# Antibody Fv design against the Pasteurellaceae mRNA interferase RelE/StbE

Target, RelE/StbE: MTYSLVLSSTFTKMFKRIDIRQGERILAFLLDNIDGCEDPRAHGKQLKGELRDKWSYRIGDYRVLASIDDGVVTVTATEVDHRKQVYKRR

Starting Fv, with its heavy (HC) and light (LC) chains each numbered sequentially: VH: EVQLVQSGAEVKKPGESLNISCKASGYVYTVDIIAWVRQLPGKGLEWMGIIIIEVDLIRYSPSFQGQVTISADKSISTAYLQWRSLKASDSAVYYCARKKKKPQGFQLWGRGTLVTVSS VL: QSVLTQPPSVSGAPGQRVTISCAGSSSHPEKHTNLYWYQQLPGTAPKLLIYGNNKRHSGVPDRFSGSKSGTSASLAITGLQAEDEADYYCQSKPGFLSGNGVFGTGTKVTVL

Predicted starting complex, target first:
């Protein structure tokens, strides 16, 4: 059983503001490691507090926040930003 | 089912421009990788490049960098392959292929667009 | 850069087993590289046979099997049938952005 990656509209909007070289690294990670994987949780860390229903993937100084839904076997990448920014306004 | 519908055959002269298309009908997934593949007459498959339509991210095989332009229109789920100035050596069949939501390789292929460039 | 080399042709009589090798031109061990196999019948678009080195795509007969050992991979066709006469291509896992998705040089299978 393998998980499908979905990109939210929020993720896509945030992604377009990221430097093109870093954006390529982020997408390479997601498509090589998350899309079609058997265990999306092994690649990331569960967040704490208000975001405890979210998972975070690290790509250099960037973080991708995601929701994992085992019922529909889907990982939704919901946000992406530099690590100093991605948790702001939460 | 999802299908890739490619534009029809083209007969062109050297120096002319060309834009061929690959439309994904029945689209139900947001992360699509569309690849373009050339097959010269009697030859094997050659990887030309990819586009990820959702984020308009494009990559070319080194052999095709600068030779063609790959683009997309997300609103109609269509990828494009474009030449500014065709050469006779561009005569080939051009396939588009799509990775489905599961990463099981390129499961979905268009039927191909025959491009003939002759004097 | 990377080239996946296949024999130009293989042949066999009906019922026989044929194998098609697929080897990278580089000396890198490809521990995490999955291979895919495609069949192209004359005059048609390629279709996926094998993904993930050894998993058959839906509808592919079990006489097609893939394997990978170290730096080499192969496609085996057992019980060879006339309809198996086609061109066969391996492909490295199409990395998100890399040329790792290049096709092998292709193998024509002839059924005698």
């Amino acid at each position: 059983m393998t998980y499908s990656l979905v990109l939210s509209s929020t993720f896509t909007k945030m992604f377009k503001r990221i430097d093109i070289r870093q954006g390529e690294r982020i997408l390479a990670f997601l498509l090589d490691n998350i899309d079609g994987c058997e265990d999306p949780r092994a690649h990331g860390k569960q967040l704490k507090g208000e975001l405890r229903d979210k998972w975070s993937y690290r790509i250099g100084d960037y973080r991708v926040l995601a929701s994992i839904d085992d019922g529909v076997v889907t990982v939704t990448a919901t946000e992406v930003d530099h690590r100093k920014q991605v948790y702001k306004r939460r | 089912e999802v299908q890739l519908v490619q534009s029809g055959a083209e007969v062109k002269k050297p120096g002319e421009s060309l834009n061929i298309s690959c439309k994904a009908s029945g689209y139900v997934y947001t992360v699509d990788i569309i690849a373009w593949v050339r097959q010269l007459p009697g030859k094997g498959l050659e990887w030309m490049g990819i586009i990820i339509i959702e984020v308009d991210l494009i990559r070319y095989s080194p052999s095709f960098q600068g030779q063609v332009t790959i683009s997309a229109d997300k609103s109609i789920s269509t990828a494009y392959l474009q030449w500014r100035s065709l050469k006779a050596s561009d005569s080939a069949v051009y396939y588009c292929a799509r990775k489905k939501k599961k990463p099981q390789g390129f499961q979905l292929w268009g039927r191909g667009t025959l491009v003939t460039v002759s004097s | 850069q990377s080239v996946l080399t296949q024999p130009p042709s293989v042949s066999g009589a009906p019922g026989q087993r044929v194998t098609i090798s697929c080897a990278g031109s580089s000396s890198h061990p490809e521990k995490h590289t999955n291979l895919y196999w495609y069949q192209q019948l004359p005059g048609t678009a390629p279709k996926l046979l094998i993904y993930g080195n050894n998993k058959r795509h839906s509808g592919v007969p079990d006489r097609f099997s893939g394997s990978k050992s170290g730096t080499s991979a192969s496609l085996a066709i057992t019980g060879l049938q006339a309809e198996d006469e086609a061109d066969y291509y391996c492909q490295s896992k199409p990395g998100f952005l890399s040329g790792n998705g290049v096709f092998g040089t292709g193998t024509k299978v002839t059924v005698l």

All structures and binding outcomes here were predicted computationally, and none was measured.

## Round 1: HC Ile31, LC Glu95 and LC His96

The variant with isoleucine in place of HC Val31, glutamate in place of LC Gly95 and histidine in place of LC Phe96 kept about the predicted binding strength of the starting design. HC Ile31 retained valine's contacts with target Leu7 and Leu31 and added Leu5. LC Phe96 had covered target Leu27, Ala28 and Leu31, whereas histidine only grazed Ala28. LC position 95 had no steady contact in either form. A gain and a loss may have cancelled, and the starting design remained the current lead.

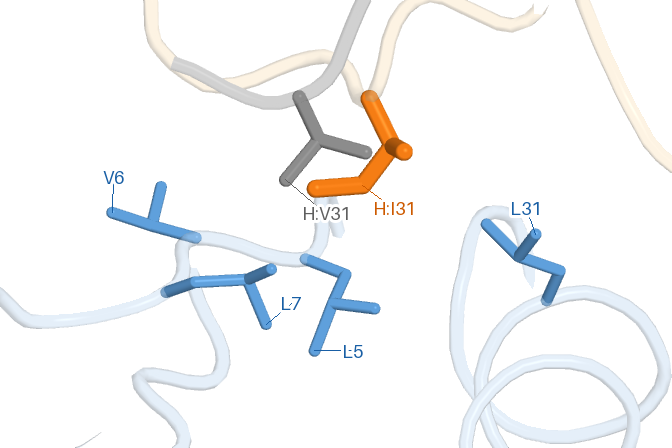
Isoleucine (orange) in place of HC Val31 (gray), with target Leu5, Val6, Leu7 and Leu31 in blue. Only one of the repeated predictions is pictured each time, with dashes for its possible hydrogen bonds; some don't hold up in repeat predictions, and the text doesn't count them.

## Round 2: HC Phe55, LC Pro93 and LC Met97

Introducing phenylalanine in place of HC Val55, proline in place of LC Lys93 and methionine in place of LC Leu97 gave a steep decline in predicted binding. HC Val55 had rested against target Phe15 and LC Leu97 against Glu24, while LC Lys93 had no steady partner. The variant could not be placed reliably, so crowding by the ring and loop distortion by proline were only possibilities.

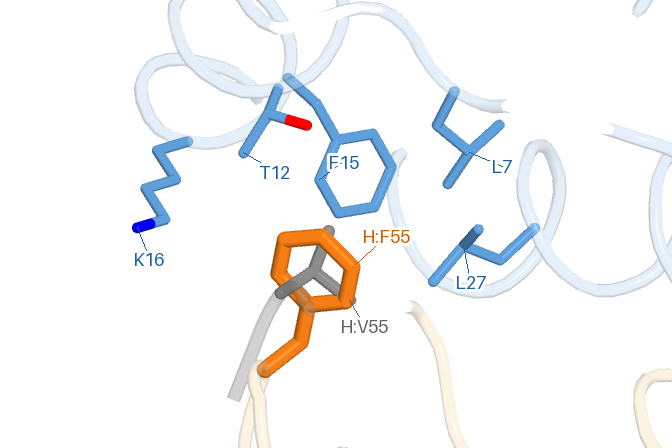
Phenylalanine in place of HC Val55, with target Thr12, Phe15 and Leu27.

## Round 3: HC Thr52

Threonine in place of HC Ile52: predicted binding was down against the current lead. This CDR-H2 isoleucine had only brushed target Leu31, and with threonine the binding mode became uncertain. A hydroxyl may have been a poor fit beside that nonpolar surface.

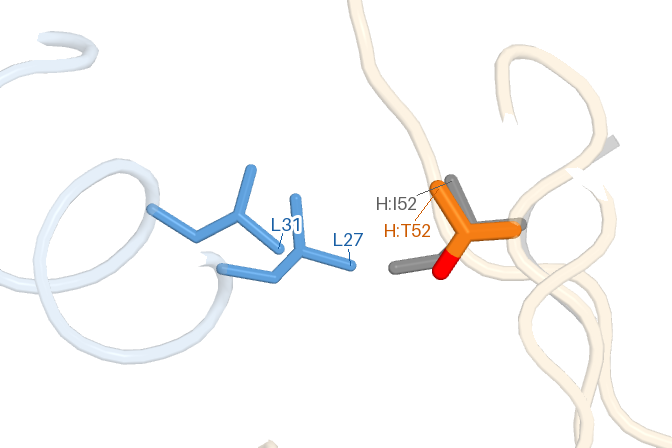
Threonine in place of HC Ile52, with target Leu27 and Leu31.

## Round 4: HC Phe29, Arg101 and Glu103

With phenylalanine in place of HC Tyr29, arginine in place of HC Lys101 and glutamate in place of HC Pro103, the modelled interaction lost strength. Tyrosine had skimmed target Leu5 and Val6, and neither CDR-H3 residue had held a steady contact. No dependable complex emerged, and those sparse contacts did not explain the loss.

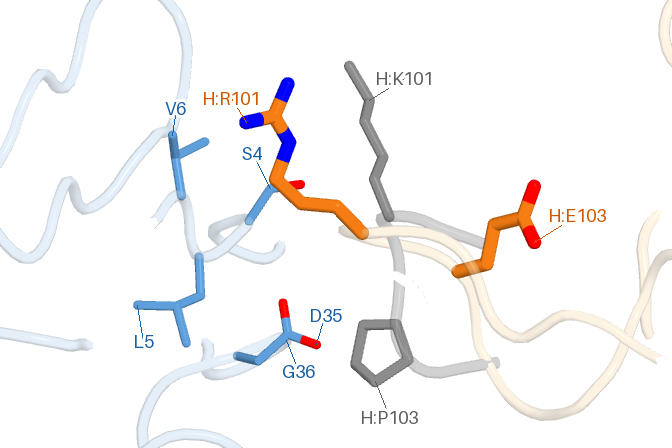
Arginine in place of HC Lys101 and glutamate in place of HC Pro103, overlaid on the earlier pose with target Ser4, Asp35 and Gly36.

## Round 5: HC Leu54 and Tyr59

Putting leucine in place of HC Glu54 and tyrosine in place of HC Arg59 brought a decline in predicted binding. The glutamate had lightly touched target Leu7 and Thr12, and the arginine had formed a salt bridge with Glu24. Losing that charge pair was a plausible cause, but the variant's placement was uncertain and neither change was tested alone.

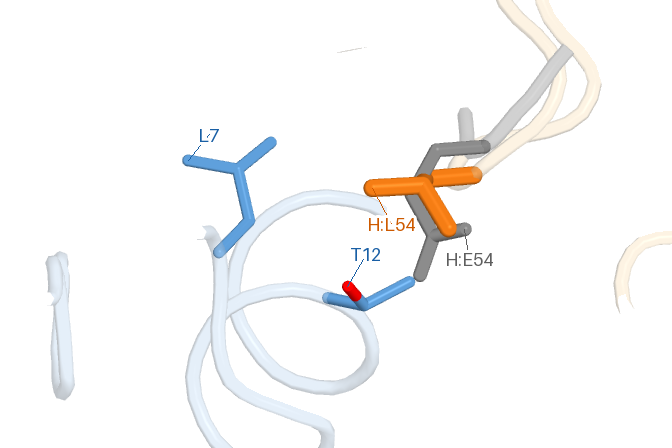
Leucine in place of HC Glu54, with target Leu7 and Thr12.

## Round 6: HC Asn52

Asparagine in place of HC Ile52: predicted binding was sharply down. Isoleucine had made glancing contact with target Leu31, and the variant found no convincing arrangement. Together with threonine, this suggested that polar groups, which are costly to strip of water, did not suit the position.

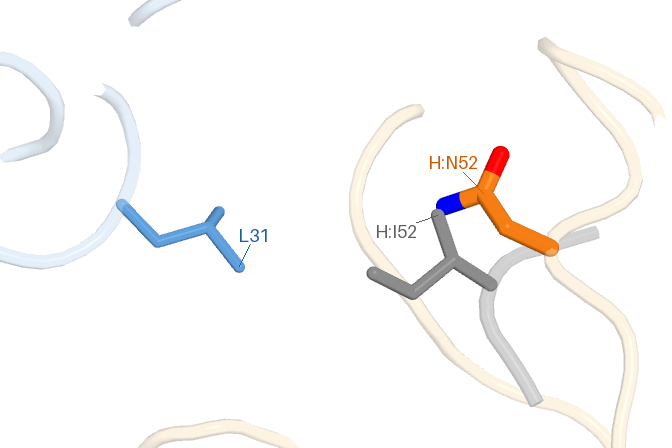
Asparagine in place of HC Ile52, with target Leu31.

## Round 7: LC Pro97

The variant with proline in place of LC Leu97 lost predicted strength against the current lead. Leucine had leaned on target Glu24, while proline's contacts could not be established. Its shorter reach or its constraint on the CDR-L3 backbone could have been responsible.

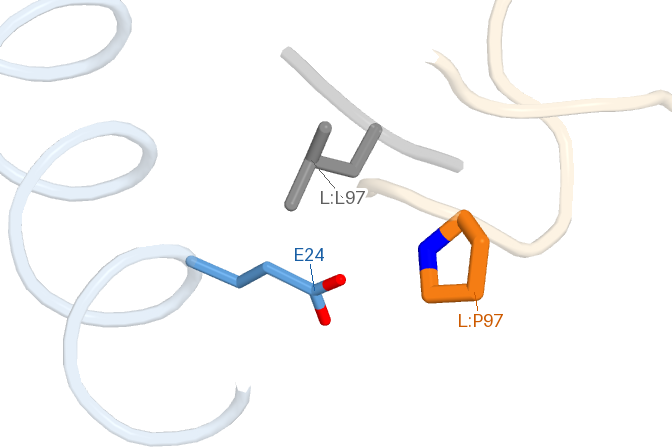
Proline in place of LC Leu97, overlaid on the earlier pose with target Glu24.

## Round 8: LC Leu96 and Tyr97

Introducing leucine in place of LC Phe96 and tyrosine in place of LC Leu97 lowered predicted binding. The original pair had lain along a target helix, phenylalanine on Leu27, Ala28 and Leu31 and leucine on Glu24. Reversing the aromatic and aliphatic order may have spoiled that fit, though there was no trustworthy model to confirm it.

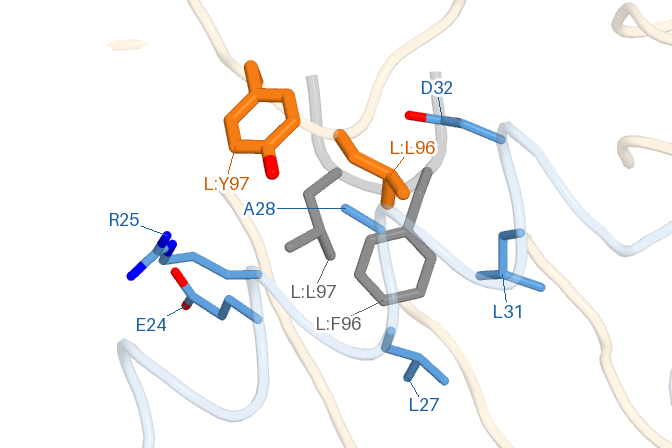
Leucine in place of LC Phe96 and tyrosine in place of LC Leu97, with target Glu24, Leu27, Ala28 and Leu31.

## Round 9: HC Phe57

Phenylalanine in place of HC Leu57: predicted binding was up. Leucine had contacted only target Glu24, whereas the ring also reached Phe15, Ile20 and Leu27, and nearby HC Val55 gained contact with Leu27. The broader side chain probably buried more of this hydrophobic helical surface. This variant became the current lead.

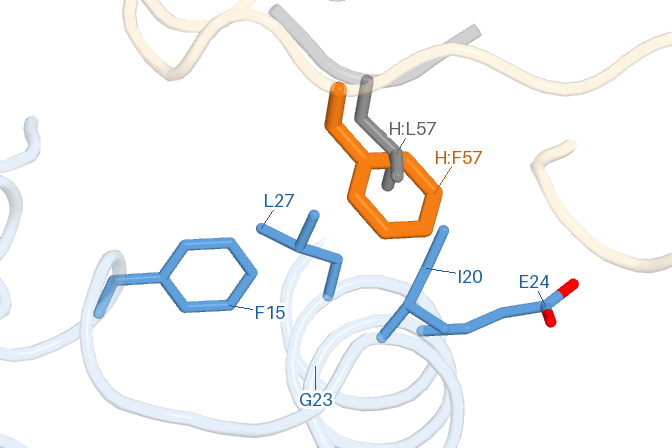
Phenylalanine in place of HC Leu57, with target Phe15, Ile20, Glu24 and Leu27.

## Round 10: HC Val52, HC Ala57 and LC Arg93

With valine in place of HC Ile52, alanine in place of HC Phe57 and arginine in place of LC Lys93, the modelled interaction weakened. Valine settled against target Leu27, which isoleucine had only grazed, and arginine lost lysine's faint contact with Asp32. Alanine kept just a trace of the ring's contacts, at Leu27. Removing the ring was the likeliest cause, although it was not isolated.

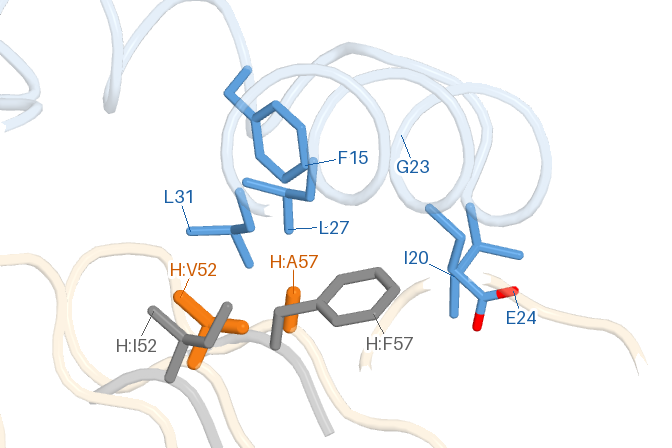
Alanine in place of HC Phe57 and valine in place of HC Ile52, with target Phe15, Ile20, Glu24 and Leu27.

## Round 11: HC Tyr57, LC Ala95 and LC Asp98

Introducing tyrosine in place of HC Phe57, alanine in place of LC Gly95 and aspartate in place of LC Ser98 gave a decline in predicted binding. Tyrosine hydrogen-bonded to target Glu24 and stayed against Leu27, but lost Phe15 and Ile20. Neither new LC residue made steady contact, though serine had brushed Glu24. The hydrogen bond may not have repaid the lost burial, or aspartate may have repelled Glu24.

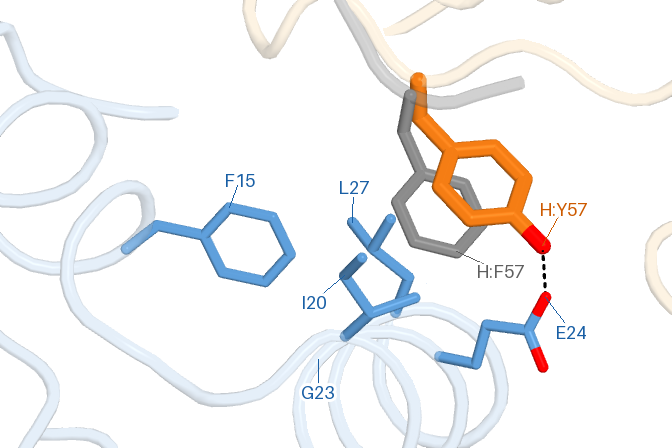
Tyrosine in place of HC Phe57, with target Phe15, Ile20, Glu24 and Leu27.

## Round 12: HC Tyr52

Tyrosine in place of HC Ile52: predicted binding was down. Marginal contacts with target Leu27 and Leu31 became firm, and HC Phe57 gained target Gly23, so the contacts did not explain the result. The position may have tolerated bulk or a hydroxyl poorly.

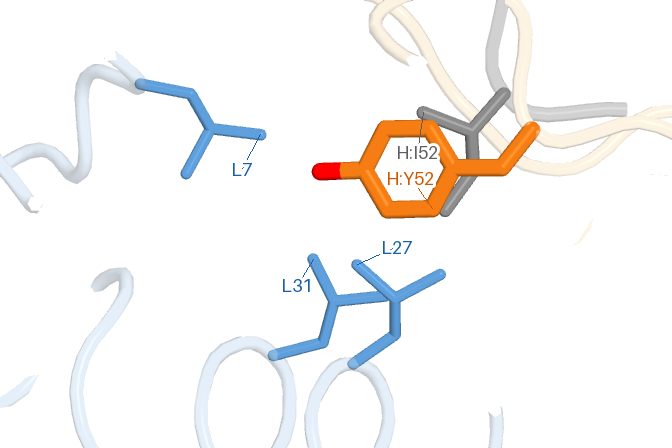
Tyrosine in place of HC Ile52, with target Leu7, Leu27 and Leu31.

## Round 13: HC Arg104, LC Asp94 and LC Phe99

The variant with arginine in place of HC Gln104, aspartate in place of LC Pro94 and phenylalanine in place of LC Gly99 gained predicted strength. None of the old residues had steadily engaged the target, and of the new ones only phenylalanine reached it, grazing Glu24. LC Leu97 regained contact with target Glu24, while LC Phe96 lost Leu31. Replacing a proline and a glycine may have reshaped CDR-L3, but no single change could be credited. All three were carried forward.

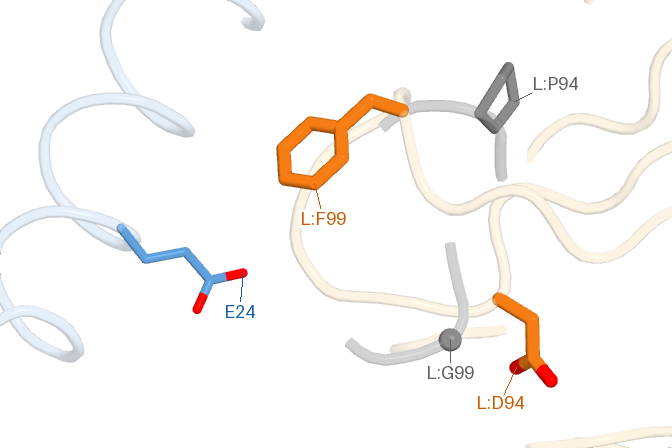
Phenylalanine in place of LC Gly99 and aspartate in place of LC Pro94, with target Glu24 and the old binder overlaid on the new pose.

## Round 14: HC Leu33 and Val52

Putting leucine in place of HC Ile33 and valine in place of HC Ile52 improved predicted binding. Leucine loosened this CDR-H1 contact with target Leu31, and valine exchanged light touches on Leu27 and Leu31 for firm contact with Leu27. Elsewhere, HC Phe57 gained target Gly23, HC Lys102 gained Gly36 and HC Pro103 gained Asp32. The pair may have let the loops seat more closely, and both entered the current lead.

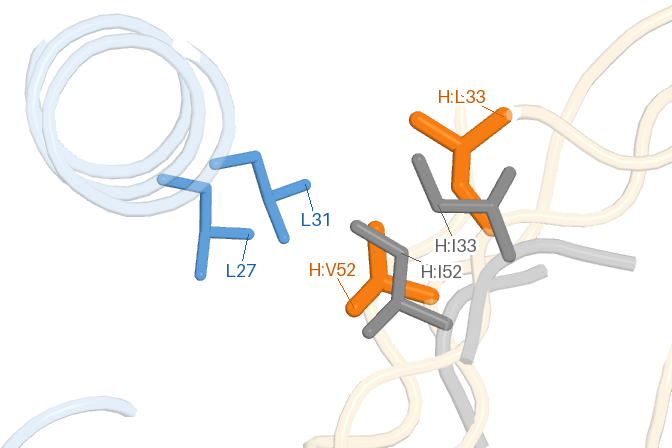
Valine in place of HC Ile52 and leucine in place of HC Ile33, with target Leu27 and Leu31.

## Round 15: HC Tyr52

Tyrosine in place of HC Val52: predicted binding was far down. Valine had engaged target Leu27 alone, and tyrosine added Leu7 and Leu31, but HC Pro103 lost target Asp32. As in round 12, wider local contact did not help, perhaps because the ring disturbed the surrounding fit.

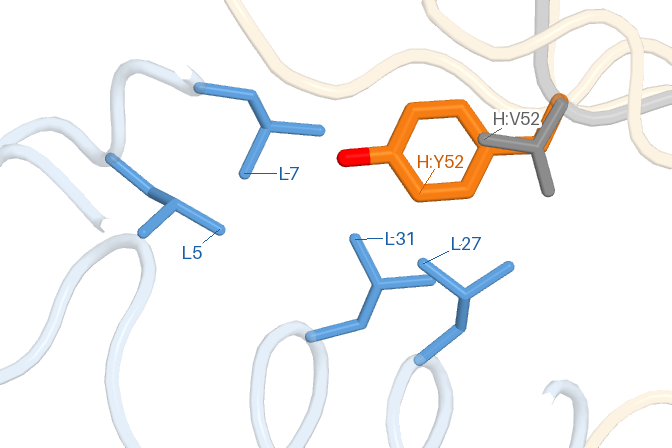
Tyrosine in place of HC Val52, with target Leu5, Leu7, Leu27 and Leu31.

## Round 16: HC Tyr52 and Arg102

With tyrosine in place of HC Val52 and arginine in place of HC Lys102, the modelled interaction lost strength. Tyrosine reached target Leu31 as well as Leu27, and HC Pro103 again lost Asp32. Arginine traded lysine's contact with target Gly36 for a hydrogen bond to the Asp32 backbone, which may have made the loss milder than with tyrosine alone.

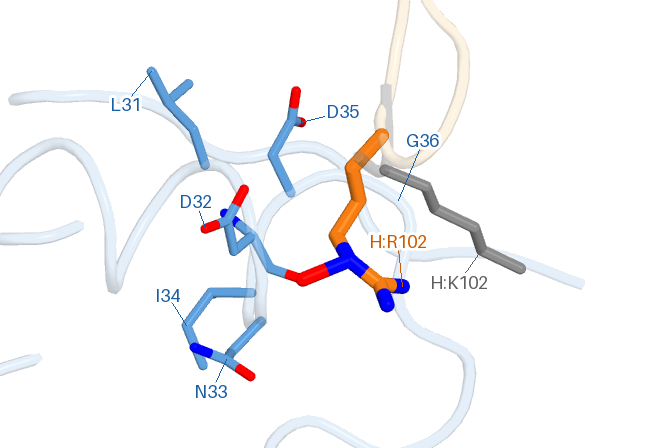
Arginine in place of HC Lys102, with target Leu31 through Gly36.

## Round 17: HC Arg101 and Arg102

Introducing arginine in place of both HC Lys101 and HC Lys102 gave essentially no shift in predicted binding. HC Arg101 stayed against target Asp35 and Gly36, exchanging lysine's hydrogen bond to Ser4 for a salt bridge with Asp35. HC Arg102 kept the contact with Gly36. With charge preserved, the trade appeared even, and the current lead stood.

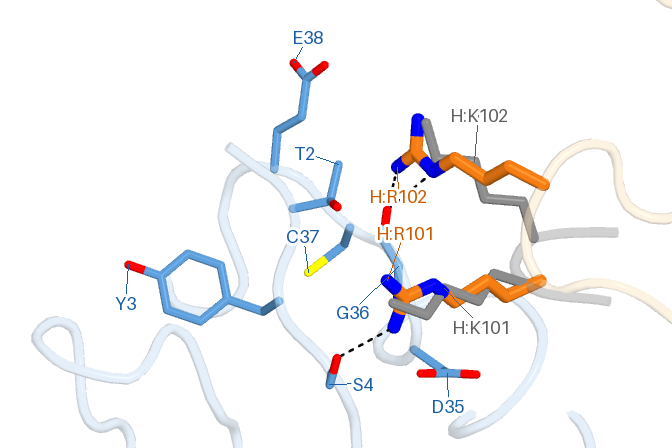
Arginine in place of HC Lys101 and HC Lys102, with target Ser4, Asp35 and Gly36.

## The final design

The best design came from round 14 and was predicted to bind far better than the start, with a confidently modelled interface. It carried HC Leu33, Val52, Phe57 and Arg104, and LC Asp94 and Phe99.

Final sequence: VH: EVQLVQSGAEVKKPGESLNISCKASGYVYTVDLIAWVRQLPGKGLEWMGIIVIEVDFIRYSPSFQGQVTISADKSISTAYLQWRSLKASDSAVYYCARKKKKPRGFQLWGRGTLVTVSS VL: QSVLTQPPSVSGAPGQRVTISCAGSSSHPEKHTNLYWYQQLPGTAPKLLIYGNNKRHSGVPDRFSGSKSGTSASLAITGLQAEDEADYYCQSKDGFLSFNGVFGTGTKVTVL

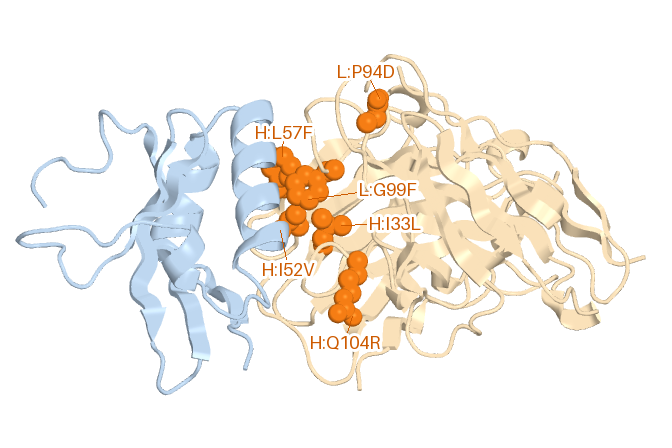
The final complex, with the target pale blue, the binder pale orange and side chains that differ from the start as orange spheres.

## What the predictions favored

The predictions favored nonpolar cover for the target's hydrophobic face. HC Phe57, the only change to improve predicted binding when tried alone, spanned target Phe15, Ile20, Gly23, Glu24 and Leu27. Small aliphatic residues extended the cover: HC Val52 on target Leu27, HC Val55 on Thr12, Phe15 and Leu27, and HC Val31 on Leu5, Leu7 and Leu31. CDR-L3 supplied a ring over target Leu27, Ala28 and Leu31. In the final model this was LC Phe99, with LC Phe96 shifted to target Arg25 and LC Leu97 against Glu24.

Around that face, the favored design met target acids with basic side chains. HC Arg59 formed a salt bridge with Glu24, HC Lys99 and LC Lys93 paired with Asp32, and HC Lys101 lay against Asp35. Lysines and arginines served about equally at HC 101 and 102. HC Thr30 added a hydrogen bond to the backbone of target Leu5.

The clearest things to avoid were polar or bulky side chains at HC 52 and proline at LC 97. Replacing HC Phe57 with alanine or tyrosine, or giving up HC Arg59, was also disfavored, though only tested alongside other changes.